A binder for this site on an endonuclease domain-containing protein from the Bacteroidota/Chlorobiota group faces a mixed chemical problem: an exposed strand offers backbone hydrogen bonds beside hydrophobic side chains and arginine-rich loops.

Target sequence: MSSQRLIIVRRCRELRKRITPAESAVWEIVRNRKFNNLKFLRQPPIIHNLINGQLYYFIADFYCAKLKLVIEIDGASHNESKDYDLMRDTILTEYGLTTLRIKNDDAVNEKTLIQILSEAIKQKG

Starting 65-residue minibinder: MAEFSISAEEFIALLEEFTEVFGGGKDVIKEIREELKSTNDENNKYVARVFLEILDEIEDEEEEE

Structure prediction before any mutation:
């Protein structure tokens, strides 16, 4: 069972990018239900369009089904567009998901990260 | 560059592999095929939500055995 699931997940992952240091810091806190016994998926694909037989998707950073919560780590990179972030947030909201956007610098600070996550869970609670 | 694409055919083939693993999704796959024939915002929502639900069910690889 688990080896079959790993094969299928690996195929999905071939469509994804490698994890960043900030994403790794968040994953270390939330993986294996370590944070409030909640299950998080990392890097789930969010399908948002079909054009000419092609499904278009972006990859969110983390997702918790129980809370209907998506976590997006906001890259402070000068390559990223605010319009693109707004588009992603709009899509997620229309899908009934709440987006928690965490700045890169906040995500790598464990105390700050735990405070942000704890507050988000309290508001969903 | 977090934008990606996959053909509808490859996506369906992927979902069919998932149903072989958990065994209960053939009706869901048929419904997704219909939704992909005519995409609009509501069809995209349905397909995206169903795919997230499937992934949530099958992805446990980071938990201890």
């Amino acid at each position: 069972m688990s080896s079959q699931r790993l094969i299928i997940v690996r195929r999905c992952r071939e469509l994804r990018k490698r994890i960043t240091p900030a994403e790794s810091a968040v994953w270390e806190i939330v993986r294996n239900r370590k944070f409030n016994n909640l299950k998080f998926l990392r890097q789930p694909p969010i399908i948002h369009n079909l054009i000419n037989g092609q499904l278009y998707y972006f990859i969110a950073d983390f997702y918790c089904a129980k809370l209907k919560l998506v976590i997006e780590i906001d890259g402070a990179s000068h390559n990223e567009s605010k319009d693109y972030d707004l588009m992603r947030d709009t899509i997620l909201t229309e899908y009934g998901l709440t987006t928690l956007r965490i700045k890169n610098d906040d995500a790598v600070n464990e105390k700050t990260l735990i405070q942000i996550l704890s507050e988000a869970i309290k508001q969903k609670g | 560059m977090a934008e990606f694409s996959i053909s509808a055919e490859e996506f369906i083939a992927l979902l069919e592999e998932f149903t072989e693993v958990f065994g209960g999704g053939k009706d869901v796959i048929k419904e997704i095929r219909e939704e992909l024939k005519s995409t609009n915002d509501e069809n995209n929502k349905y397909v995206a939500r169903v795919f997230l639900e499937i992934l949530d069910e099958i992805e446990d690889e980071e938990e201890e055995e």

All structures and outcomes here come from computation rather than experiment. Each step makes swaps in the template, the best design so far.

## Step 1

Characterise the predicted binding outcome of F4G/A48N/F51H.

Result: Greatly impaired binding. In the template, binder Phe4 rests against target Tyr57 and Ile59, while binder Ala48 and Phe51 meet target Ile47. All three swaps reduce hydrophobic character, a possible cause, but the variant has no reliable pose to inspect.

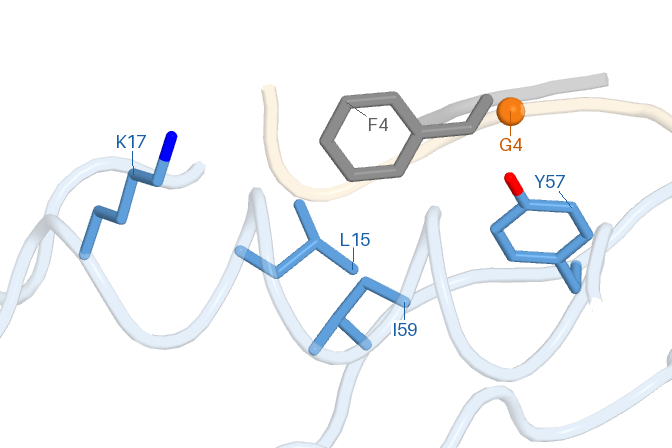
F4G, with the old side chain gray, the new orange, and target residues including Tyr57 and Ile59 blue. These views use one predicted model apiece and draw its polar contacts as dashes; the text goes by what most predictions agree on, which may be fewer bonds.

## Step 2

Does F4E/I6L/D60S do anything to predicted binding?

Result: Yes, it weakens it sharply. Binder Phe4 and Ile6 originally pair with the target strand, and binder Asp60 forms a salt bridge with target Arg5. New contacts are uncertain, but placing charge on a hydrophobic patch or losing that bridge could hurt.

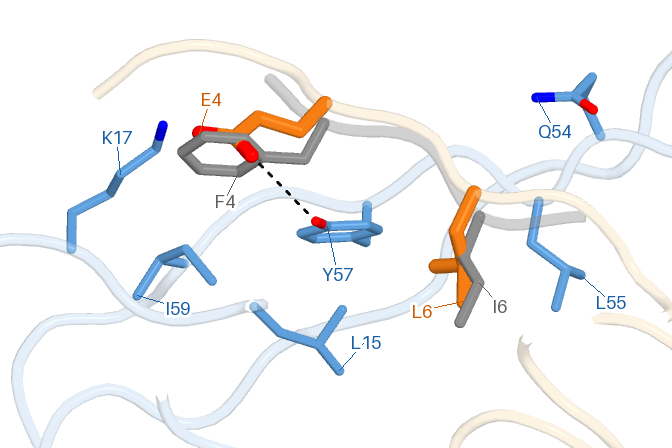
F4E/I6L beside target Leu55, Tyr57 and Ile59.

## Step 3

What does L14Y/K45D do to expected affinity?

Result: Lowers it substantially. Binder Leu14 lies against target Arg11 and Cys12, and binder Lys45 against target Glu94 and Tyr95. No dependable complex emerges; tyrosine may be too bulky, or aspartate may repel target Glu94.

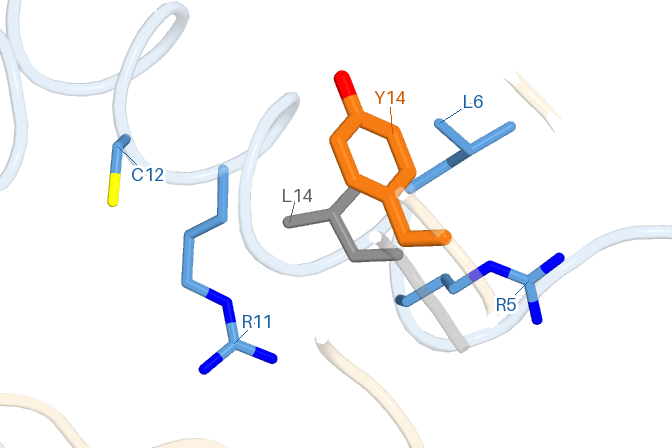
L14Y near target Arg11 and Cys12.

## Step 4

Suppose F51Y were present. Would the design be predicted to bind more poorly?

Result: Yes, far more poorly. Binder Phe51, in the third helix, covers target Pro45 and Ile47. The tyrosine variant cannot be placed reliably, perhaps because its hydroxyl would be buried without a hydrogen-bond partner.

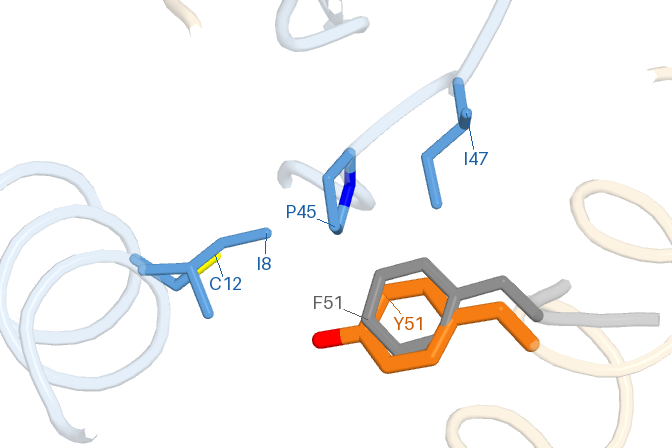
F51Y beside target Pro45 and Ile47.

## Step 5

Characterise the computed effect of E63L on binding.

Result: Essentially unchanged, so the template stays. In the binder's tail, Glu63 has a backbone hydrogen bond with target Asn32, whereas Leu63 touches target Met1 and Leu6. Binder Glu61 picks up contact with target Asn32, so gains may offset losses.

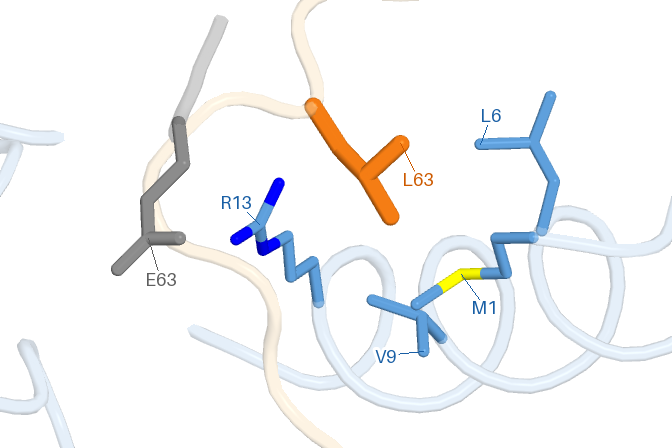
E63L near target Met1 and Leu6, with the old binder overlaid on the new pose.

## Step 6

Does A2W/I6Y alter modelled binding at all?

Result: Yes, it weakens it greatly. Binder Ala2 only grazes the target around Ile59, while binder Ile6 nestles against target Leu55 and Tyr57. Either large ring might disrupt strand pairing, though no trustworthy pose shows this.

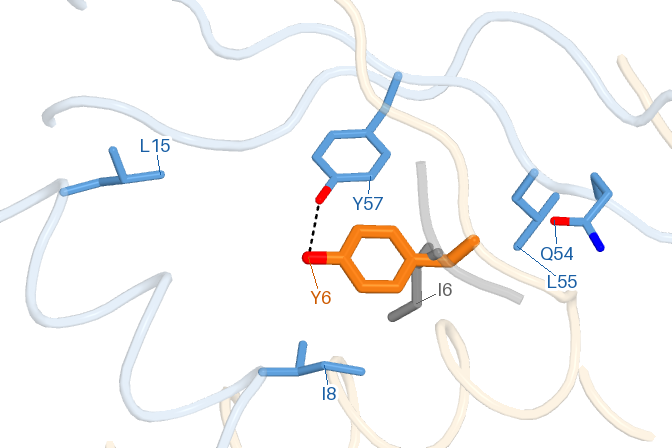
I6Y beside target Leu55 and Tyr57.

## Step 7

What does A48I/I58L do to predicted affinity?

Result: Lowers it steeply. In the binder's third helix, Ala48 fits against target Ile47 and Tyr95, while Ile58 merely brushes target Arg5 and Ile8. The new arrangement is unresolved, but branching close to the backbone at position 48 might crowd the interface.

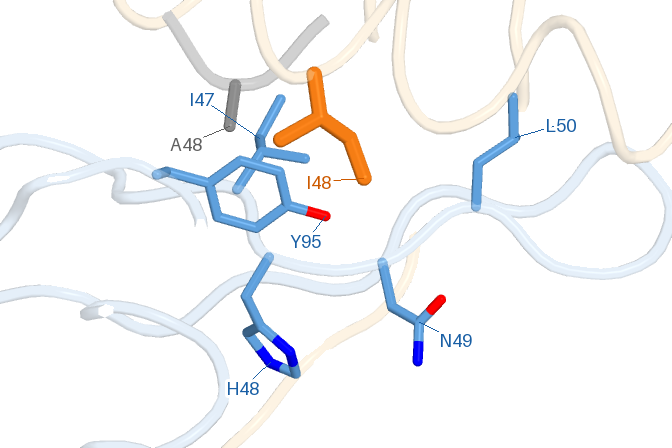
A48I near target Ile47 and Tyr95.

## Step 8

Suppose L55R/D60S were present. Would weaker binding be expected?

Result: Yes, much weaker. Binder Leu55 contacts target Cys12 and Pro45, an unpromising setting for arginine's charge. Serine also cannot keep binder Asp60's salt bridge to target Arg5. Either could explain why no convincing complex forms.

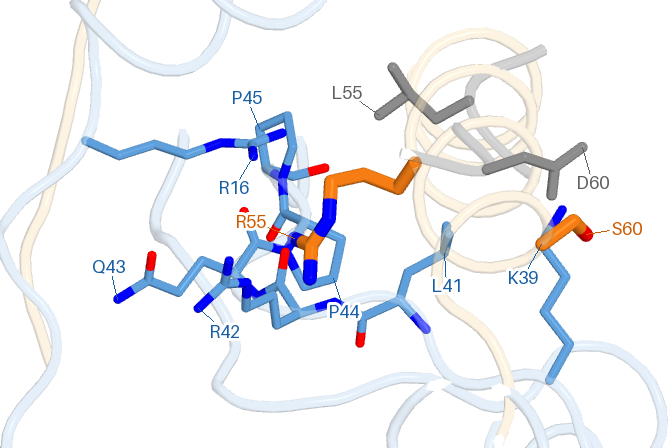
L55R/D60S near target Arg16, Lys39 and Pro45, with the variant overlaid on the earlier pose.

## Step 9

Characterise the predicted binding outcome of M1P/E10D/N44V.

Result: Improved binding, and this becomes the template. Binder Pro1 reaches target Tyr84, where methionine had no stable contact; position 10 remains unengaged. Binder Val44 gives up a hydrogen bond to the target's His48 backbone but still touches His48 and Asn49. Binder Asp56 gains a salt bridge to target Lys39. Extra nonpolar packing may help, though no swap is isolated.

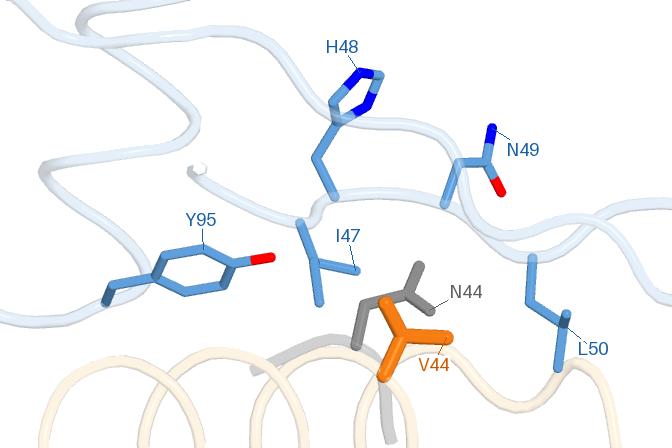
N44V beside target His48, Asn49 and Tyr95.

## Step 10

Does I6L/L52K do anything to computed binding?

Result: Yes, it weakens it severely. Binder Ile6 touches target Tyr57, and binder Leu52 sits on target Ile46 and Tyr63. The variant's placement is uncertain; lysine may bury a charge, and leucine may suit the strand less than isoleucine.

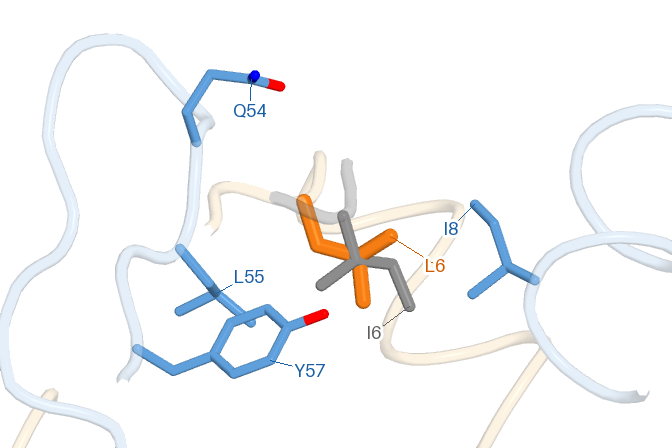
I6L beside target Leu55 and Tyr57.

## Step 11

What does E16N/E62S do to modelled affinity?

Result: Lowers it greatly. Binder Glu16 has no lasting target contact, and binder Glu62 leans on target Asn32. With no reliable new pose, contacts explain little, although losing two negative charges could reduce attraction to this basic site.

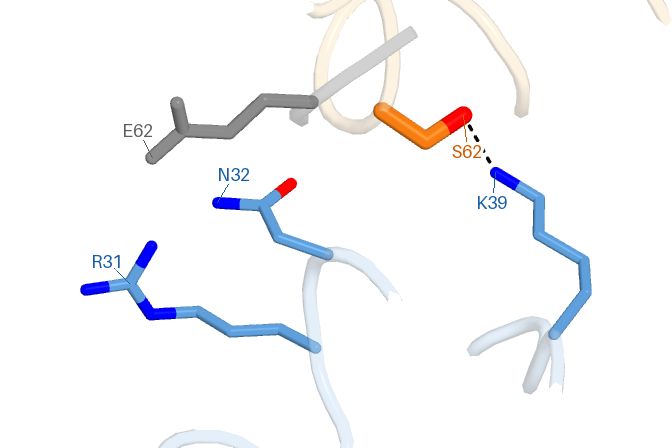
E62S near target Arg31, Asn32 and Lys39.

## Step 12

Suppose S5T/A13K/E65R were present. Would predicted binding suffer?

Result: No, it is about as good as before, and the template stays. Binder Thr5 touches target Tyr56 just as serine does, while binder Lys13 and Arg65 find no steady partners, which probably explains the tolerance.

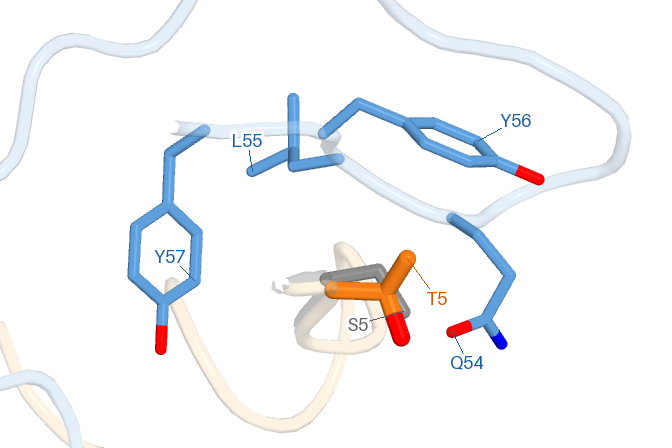
S5T beside target Gln54 and Tyr56.

## Step 13

Characterise the expected binding outcome of F4G/F11L/E59D.

Result: Greatly impaired binding. Binder Gly4 keeps its backbone bond to target Tyr57 but loses the ring's packing. Binder Leu11 retains target Leu55 but loses Ile47. Binder Asp59 preserves the salt bridge to target Arg16 but drops a backbone hydrogen bond with target Lys39. These losses may add up.

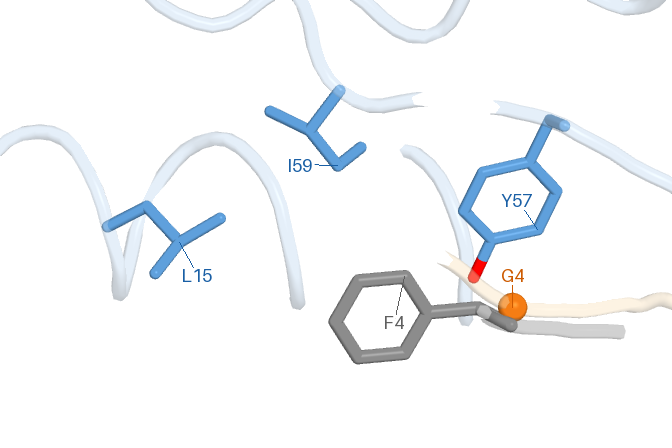
F4G near target Leu15, Tyr57 and Ile59.

## Step 14

Does F4G/A48N change predicted binding at all?

Result: Yes, it strengthens it, and both swaps join the template. Binder Asn48 keeps alanine's contacts with target Ile47 and Tyr95 and adds a hydrogen bond to that isoleucine's backbone. Binder Gly4 sheds the ring but still pairs with target Tyr57, while binder Ala2 now pairs with target Ile59. The added bonds plausibly outweigh the lost packing. This casts suspicion on F51H in step 1, although the template differs.

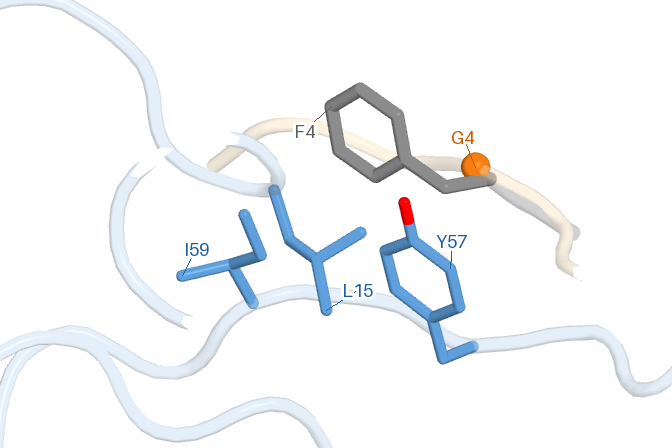
F4G beside target Tyr57 and Ile59.

## Step 15

What does L14E do to computed affinity?

Result: Raises it, and the swap is carried forward. In the binder's first helix, Leu14 touches target Arg11; Glu14 instead meets target Leu6 and Ile7 and hydrogen-bonds to the backbone of target Ile7 and Ile8. These two begin a helix, so the carboxylate probably caps free backbone NH groups, a job leucine cannot do and tyrosine suits less well.

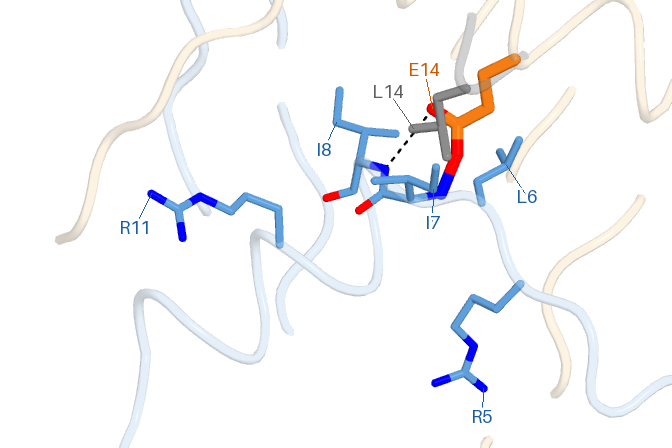
L14E near target Leu6, Ile7, Ile8 and Arg11.

## Step 16

Suppose F11L were present. Would the design be a poorer predicted binder?

Result: No, about as good as before, so the template keeps Phe11. Leucine loses target Ile47 but still covers target Ile8 and Leu55, which apparently suffices. With step 14, this points to E59D or the combination as the problem in step 13, though the templates differ.

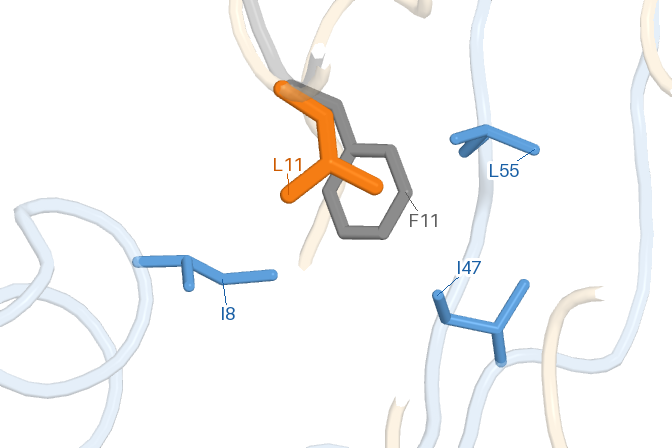
F11L beside target Ile8, Ile47 and Leu55.

## What this target wants

The best design carries M1P/F4G/E10D/L14E/N44V/A48N and is predicted to bind far better than the start.

Final sequence: PAEGSISAEDFIAELEEFTEVFGGGKDVIKEIREELKSTNDENVKYVNRVFLEILDEIEDEEEEE

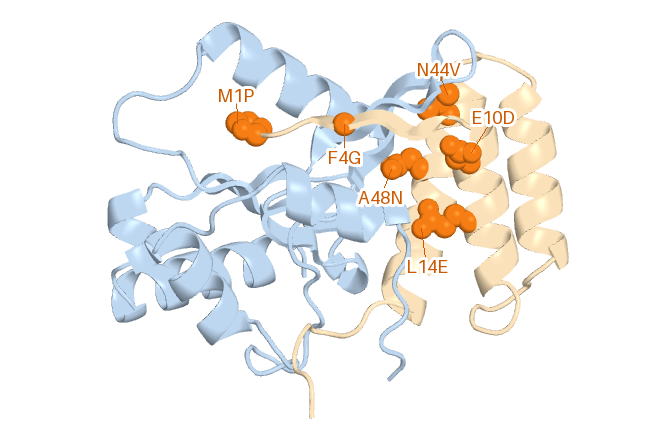
The final complex, with the target pale blue, the binder pale orange and side chains changed from the start as orange spheres.

The predictions favor hydrogen bonds to the target's backbone. Binder Ala2, Gly4 and Ile6 pair with target Ile59, Tyr57 and Leu55, while binder Glu14 and Asn48 reach the backbone with their side chains. Of the retained swaps, only L14E shows its benefit alone.

They also favor hydrophobic cover for target Pro45, Ile46 and Ile47, supplied by binder Phe51, Leu52 and Leu55, with phenylalanine or leucine nearby at binder position 11. An acidic tail completes the interface: binder Glu59, Glu61, Glu62 and Glu63 form salt bridges with target arginines, although position 63 tolerates leucine in the starting design.

The clearest swap to avoid is F51Y. Charge at binder positions 52 or 55, replacement of Ile6, isoleucine at 48, and serine at 60 or 62 also look unfavorable, but each is tested only alongside other swaps.